# Design review: a nanobody against a *Caballeronia sordidicola* two-component hybrid sensor and regulator

Target sequence, possibly a single domain of the protein: MRVLIVDDYKDGAEALAAYLSFKAMECRIALGGRQAIELATAWQPDVIIMDISMPGIDGFEATLALRRDLRAGNTVIIAFTALDEADVLGHLSHPTFDGYCQKGQPPDVLVALIWFFVRAG

Starting nanobody (VHH): QVQLQESGGGSVQAGGSLRLSCVASGSITSLNIMDWYRQAPGKQRELVAGIIGDVILKYGDFVKGRFTISRDNAKNTVYLQMDSLKPEDTAVYYCAAKVRERIRLIDTYWGHGTQVTVSS

Modelled complex:
């Protein structure tokens, strides 16, 4: 299972990567939306954990770009953000996130959502 | 295919308790998301709680610790324990199962609903 973590907060991204790696997931980190697009195309993760509130290219813009990309357009993308679910899913451009997980919940919630979206079916 | 059957609804006075059950049958696994929703007359259907396996995903903001979702995976049954009921909780309660049919295609299966009525 290859997981791309997208978050401009390096320490938080590294802590999440360590947790997911303990759960036997292979993790890479992108520190912003531009790097997320580059790594998603080159590495082709099974799932992207996408922060929304990032400087420059935000998570909405990055997701829109990925959905138009020939190689990365069908990658599972889970929004992982402090923003409320209504604000994320109700966004006017509403990029096609597959799932949503609010930051601050127990990390087992995110792990369960990853397995649901990647393995189920 | 997934089929869902709710039970446990009824009438109760404010401050009372009810326990809803939802039995799932068909092609379902512990990896499927199981939710409780509710819909009062003239209002939109709203999420009450969701669970996958033994992991609780979310409670609606209005729950405020009064309801507890749980799951018995061996029986394919999800429960909603509702305590400290208020008249505002009066609604039809629906069980839902979210199933990934294929990559990026999620189908939602709904039960028929069970009425909960909370009187003053």
């Amino acid at each position: 299972m290859r997981v791309l973590i997208v978050d401009d907060y390096k320490d938080g991204a590294e802590a999440l990567a360590a947790y997911l790696s303990f759960k036997a997931m292979e993790c890479r980190i992108a520190l912003g939306g531009r790097q997320a697009i580059e790594l998603a195309t080159a590495w082709q993760p099974d799932v992207i954990i996408m922060d929304i509130s990032m400087p420059g290219i935000d998570g909405f813009e990055a997701t829109l770009a990925l959905r138009r990309d020939l190689r990365a357009g069908n990658t599972v993308i889970i929004a992982f953000t402090a923003l409320d679910e209504a604000d994320v899913l109700g966004h006017l451009s509403h990029p096609t996130f597959d799932g949503y997980c609010q930051k601050g919940q127990p990390p087992d919630v995110l792990v369960a959502l990853i397995w649901f979206f990647v393995r189920a079916g | 295919q997934v089929q869902l059957q709710e039970s446990g609804g009824g009438s109760v006075q404010a401050g009372g308790s009810l326990r809803l059950s939802c039995v799932a049958s068909g092609s379902i696994t512990s990896l499927n998301i199981m939710d409780w929703y509710r819909q009062a007359p003239g209002k939109q259907r709203e999420l009450v709680a969701g669970i996958i396996g033994d992991v609780i995903l979310k409670y609606g903001d209005f729950v405020k610790g009064r309801f507890t979702i749980s799951r018995d995976n061996a029986k394919n049954t999800v429960y909603l324990q509702m305590d400290s009921l208020k008249p505002e909780d009066t609604a039809v309660y629906y069980c839902a199962a979210k199933v990934r049919e294929r990559i990026r295609l999620i189908d939602t299966y709904w039960g028929h609903g069970t009425q909960v009525t909370v009187s003053s």

The site centred on the target's C-terminal helix, where Ala112, Leu113, Phe116 and Phe117 offered a hydrophobic surface, and on the short tail after it. A polar patch around target Arg67, Asn74 and Asp98 met the binder's CDR3, while target Glu85 and Gln105 met CDR2.

Residues are numbered sequentially along each chain, without an antibody numbering scheme. All structures and binding effects described here were computed, and none was measured.

## 1. Arg100 to Glu

Given Arg100 to Glu in CDR3, the model expected greatly diminished binding. The arginine had hydrogen-bonded to the backbone of target Phe117, Val118 and Ala120 and rested against Phe117 and Ala120. The variant could not be placed reliably on the target. A helix ends in exposed carbonyl oxygens, which probably suited a positive hydrogen-bond donor and repelled a carboxylate.

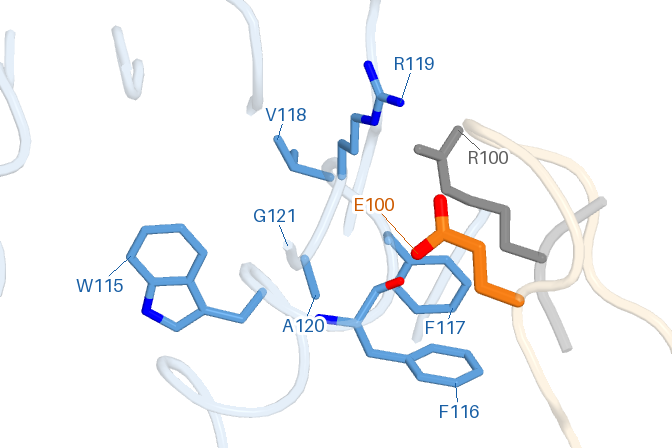
Binder Arg100 to Glu beside target Phe117, Val118 and Ala120, with the old side chain in gray, the new one in orange and target residues in blue. These views use one predicted model apiece and draw its polar contacts as dashes; the text follows the consensus of the predictions, so the two can differ.

## 2. Arg104 to Gly

Carrying Arg104 to Gly in CDR3, the binder was predicted to bind less well than the parent sequence. The arginine had formed a salt bridge with target Asp98 and hydrogen bonds to Asn74 and the Gly73 backbone, despite lying near the target's positive Arg67. The variant had no dependable pose, plausibly because glycine removed those side-chain interactions and loosened the loop.

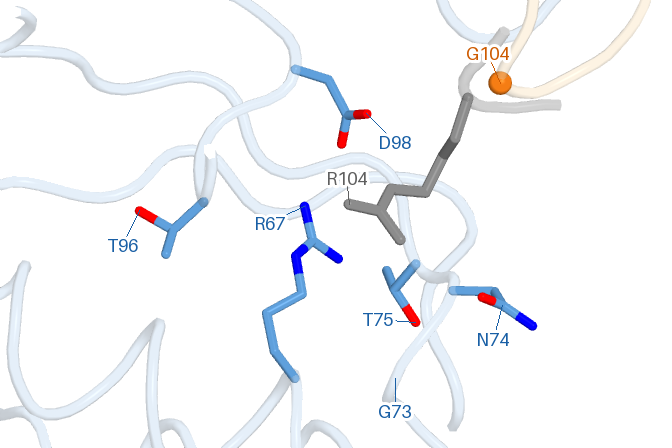
Binder Arg104 to Gly, with target Arg67, Gly73, Asn74 and Asp98.

## 3. Lys58 to Arg

When Lys58 to Arg was introduced into CDR2, predicted binding was essentially unchanged. Both side chains formed a salt bridge with target Glu85, suggesting that either positive group could serve. The parent sequence kept its lysine.

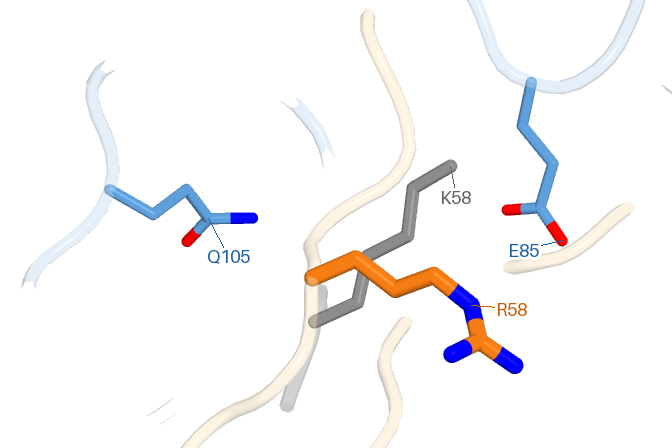
Binder Lys58 to Arg, with target Glu85 and Gln105.

## 4. Arg104 to Gln

With Arg104 changed to Gln, the prediction was that binding would weaken sharply. No convincing complex emerged. Glutamine can still donate hydrogen bonds, but it is shorter and neutral, so the result suggested that polarity alone could not replace arginine's reach and its salt bridge to target Asp98.

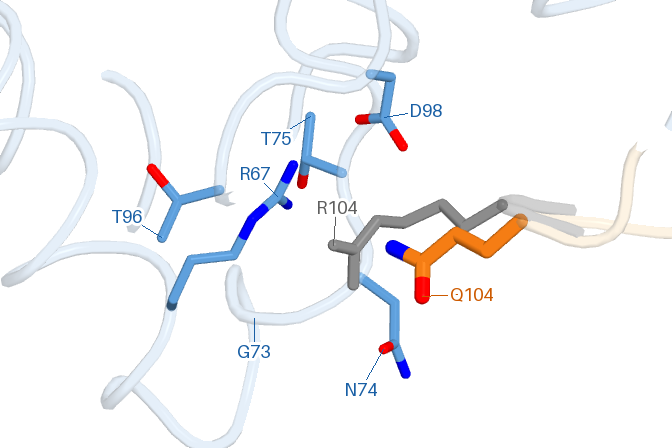
Binder Arg104 to Gln, with target Arg67, Gly73, Asn74 and Asp98.

## 5. Ile106 to Val

Given Ile106 to Val in CDR3, the model expected about the same binding. Although one carbon smaller, valine still lay against target Phe116 and Phe117. The hydrogen bond from binder Arg104 to target Asn74 disappeared at no evident cost. The edit was not carried forward.

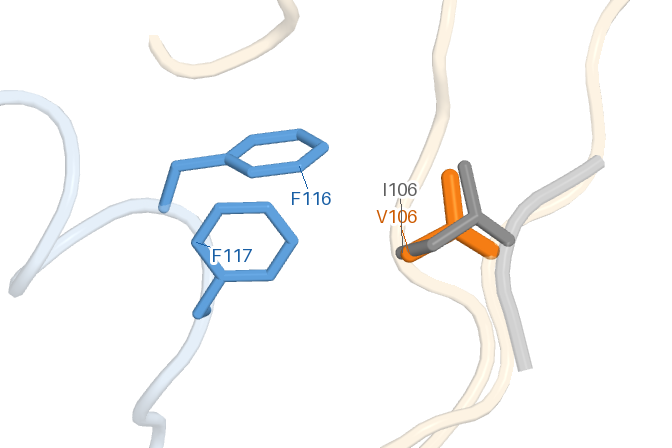
Binder Ile106 to Val, with target Phe116 and Phe117.

## 6. Lys98 to Arg

Carrying Lys98 to Arg in CDR3, the binder improved in predicted binding, and this variant became the parent sequence. Both residues only grazed target Phe116, so direct contact did not explain the gain. Binder Arg100 newly packed against target Arg119, which may have reflected a small adjustment of the loop.

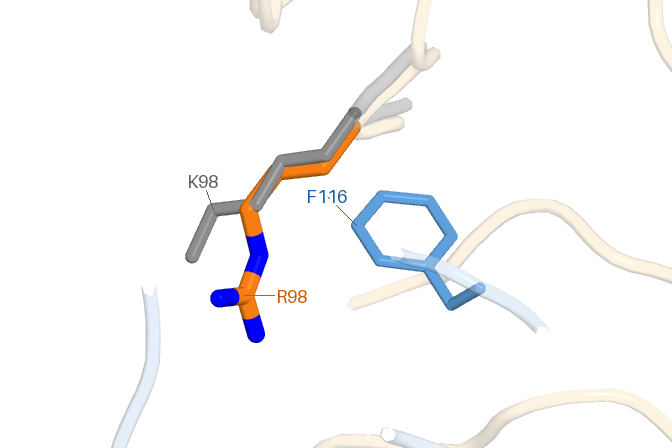
Binder Lys98 to Arg, with target Phe116.

## 7. Ile33 to Leu

When Ile33 to Leu was introduced into CDR1, modelled binding was greatly weakened. Leucine still touched target Phe116, as isoleucine had, but binder Arg100 lost its packing against that ring. Moving the side-chain branch may have disturbed a close fit around Phe116, though the contacts hardly accounted for so large a loss.

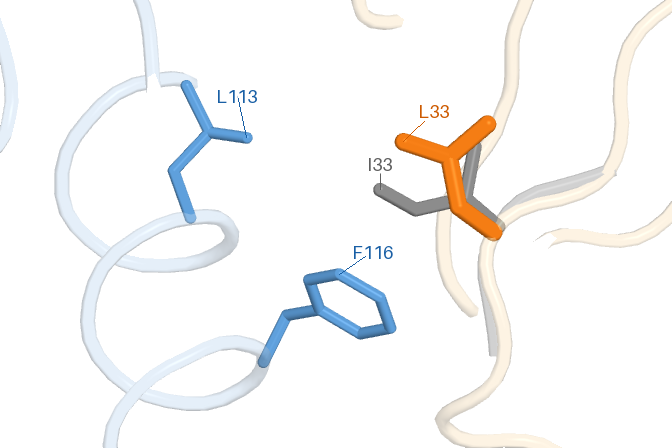
Binder Ile33 to Leu, with target Leu113 and Phe116.

## 8. Arg104 to Ser

With Arg104 changed to Ser, binding was forecast to fall steeply. In the parent sequence, the arginine hydrogen-bonded to target Asn74 and paired with Asp98, whereas the variant's placement was uncertain. A short, uncharged serine probably could not span the distance to these partners.

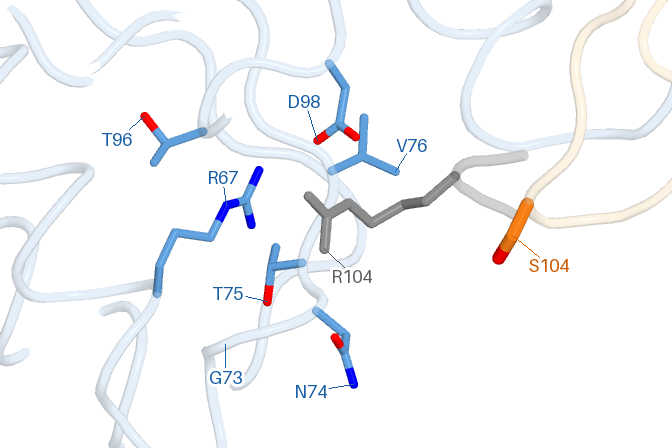
Binder Arg104 to Ser, with target Arg67, Asn74, Val76 and Asp98.

## 9. Ile106 to Leu

Given Ile106 to Leu, the model expected diminished binding. Leucine kept contact with target Phe116 but lost Phe117. Binder Arg100 gave up a hydrogen bond to the target's Phe116 backbone and shifted its packing from Arg119 to Ala120, while binder Arg104 stopped packing against target Asp98. Since valine had been tolerated, branching at the beta carbon appeared to matter more here than size.

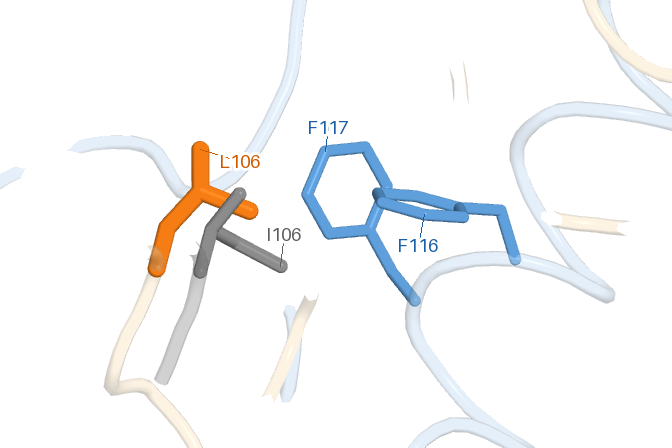
Binder Ile106 to Leu, with target Phe116 and Phe117.

## 10. Ile52 to Phe

Carrying Ile52 to Phe in CDR2, the binder was predicted to bind better than the parent sequence. Phenylalanine preserved the contacts with target Ala112 and Phe116 and also reached Trp115. The larger ring probably covered more of the helix's hydrophobic face. The edit joined Arg98 in the parent sequence.

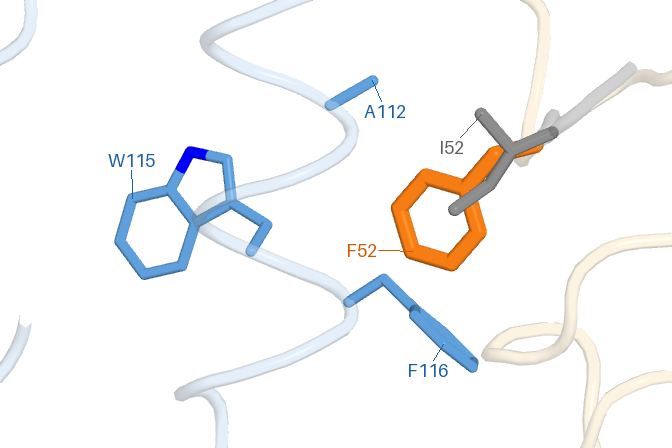
Binder Ile52 to Phe, with target Ala112, Trp115 and Phe116.

## 11. Ile103 to Pro

When Ile103 to Pro was introduced into CDR3, computed binding weakened. Isoleucine had rested on target Val118, while proline made no persistent contact with the target. The cost could have come from the lost hydrophobic contact, from proline's constraint on the backbone next to binder Arg104, or from both.

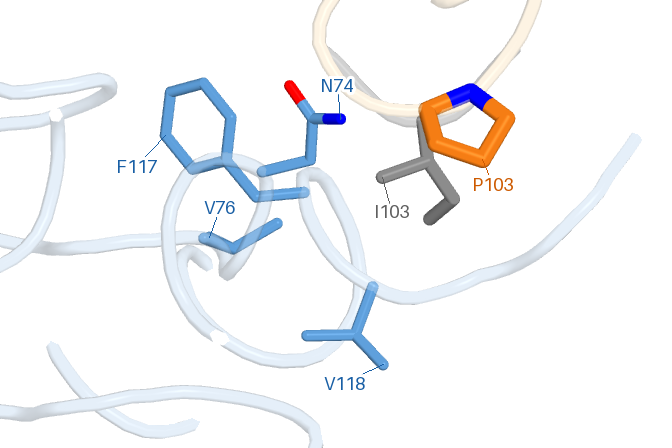
Binder Ile103 to Pro, with target Asn74, Val76, Phe117 and Val118.

## 12. Arg104 to Glu

With Arg104 changed to Glu, binding was expected to be far weaker, and the model settled on no trustworthy pose. An acid might have seemed a good partner for target Arg67, but it would also have faced Asp98. Together with the glycine, glutamine and serine variants, this suggested that arginine's salt bridge and accompanying contacts outweighed any repulsion from Arg67.

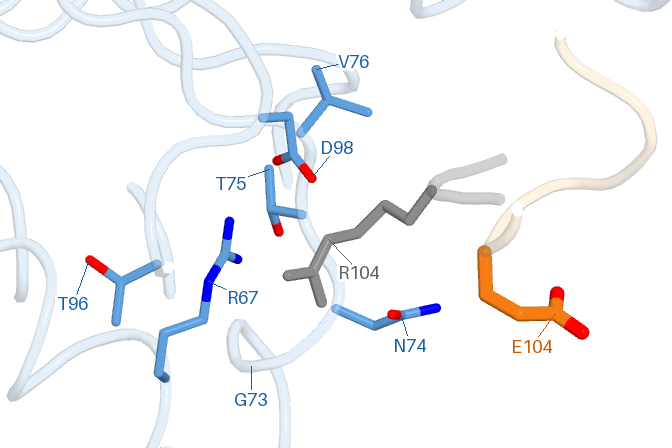
Binder Arg104 to Glu, laid onto the earlier design's pose, with target Arg67, Asn74 and Asp98.

## 13. Leu31 to Met and Gly53 to Glu

Given Leu31 to Met in CDR1 and Gly53 to Glu in CDR2, the model expected improved binding, and both edits entered the parent sequence. Leucine had only brushed target Phe116, Arg119 and Ala120, whereas methionine packed against Phe116 and Arg119. Glycine had made no lasting contact, whereas glutamate formed a salt bridge with target Arg119. Binder Val55 lost its contact with target Asp108.

Flexible hydrophobic packing and a complementary charge both plausibly suited this end of the helix. Neither edit was tried alone, so the gain could not be assigned to either.

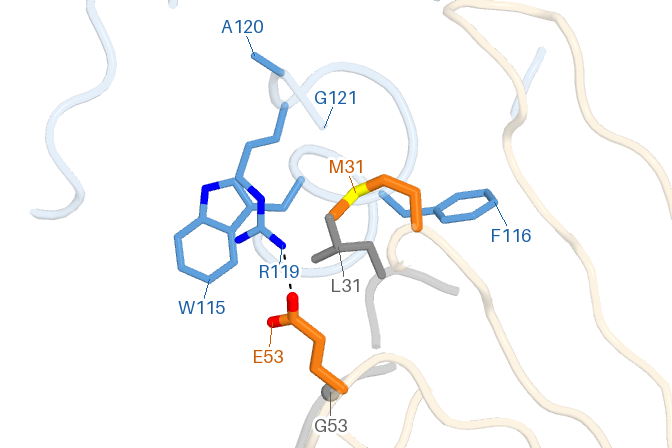
Binder Leu31 to Met and Gly53 to Glu, with target Trp115, Phe116, Arg119 and Ala120.

## 14. Ile33 to Ser

Carrying Ile33 to Ser, the binder was severely impaired in predicted binding relative to the parent sequence. No reliable arrangement of the complex was found. A small polar side chain was probably a poor replacement for isoleucine against target Phe116. As leucine had also fared badly, the position seemed to need a particular shape as well as hydrophobicity.

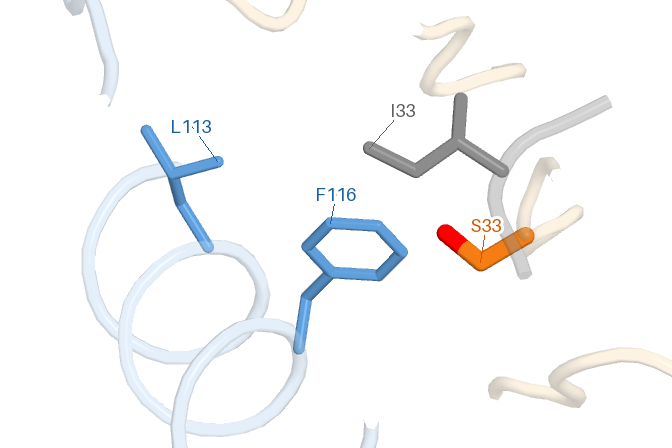
Binder Ile33 to Ser, with target Leu113 and Phe116.

## 15. Phe52 to Leu and Arg100 to Lys

When Phe52 to Leu and Arg100 to Lys were introduced together, predicted binding was much weaker, and neither edit was kept. Leucine retained target Ala112 and Phe116 but no longer reached Trp115. Lysine kept the hydrogen bonds to the backbone of target Phe116 and Phe117 but lost the one to Arg119.

The salt bridge from binder Glu53 to target Arg119 also disappeared, as did the packing of binder Ile103 and Arg104 against target Val118 and Val76, respectively. Losing the aromatic ring, the branched guanidinium group or both may have unsettled the wider interface, but the variant did not separate these effects.

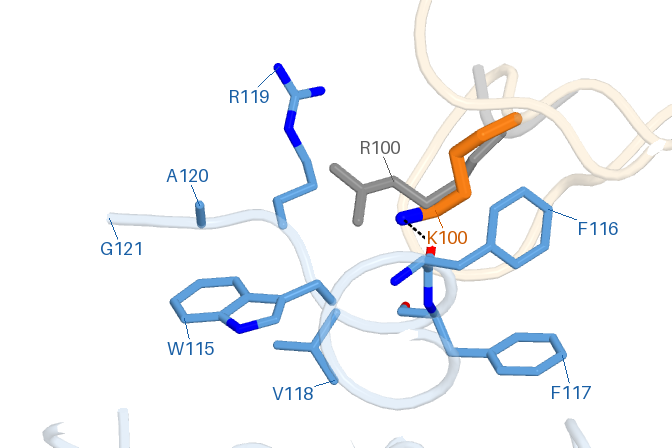
Binder Arg100 to Lys, with target Phe116, Phe117 and Arg119.

## The resulting design

The best design came from variant 13 and combined Leu31 to Met, Ile52 to Phe, Gly53 to Glu and Lys98 to Arg. It was predicted to bind far better than the starting nanobody, and its interface was modelled with confidence.

Final sequence: QVQLQESGGGSVQAGGSLRLSCVASGSITSMNIMDWYRQAPGKQRELVAGIFEDVILKYGDFVKGRFTISRDNAKNTVYLQMDSLKPEDTAVYYCAARVRERIRLIDTYWGHGTQVTVSS

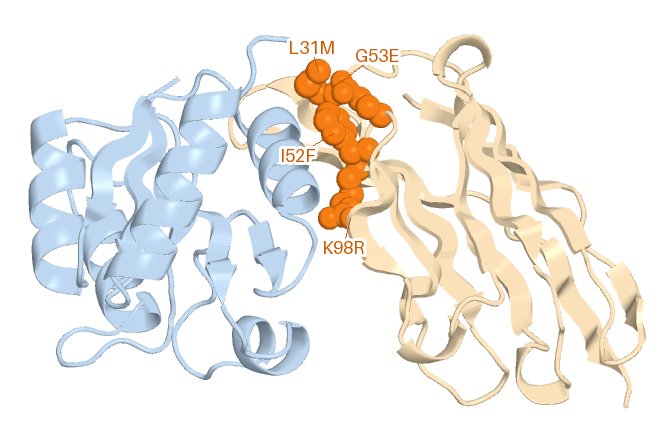
The whole final complex, with the target in pale blue, the binder in pale orange and side chains that differ from the start as orange spheres.

## What this target wanted from a binder

The predictions favored closely fitted hydrophobic side chains around target Phe116. On the binder, that meant isoleucine at 33, a beta-branched isoleucine or valine at 106, and phenylalanine at 52 to reach target Trp115. Binder Ile103 extended this cover to target Val118.

They also favored two CDR3 arginines as anchors: Arg100 donating hydrogen bonds to the backbone at the end of the target helix, and Arg104 reaching target Asn74 and Asp98. Binder Met31 and Glu53 were favored as a pair around target Arg119. Either lysine or arginine served at binder position 58 opposite target Glu85, and arginine was preferred at binder position 98 for reasons that remained unclear.

The predictions argued against an acid at binder position 100, shorter neutral or acidic residues at 104, proline at 103, serine at 33, and Leu52 combined with Lys100. Even the seemingly conservative change from isoleucine to leucine was disfavored at 106, and strongly so at 33.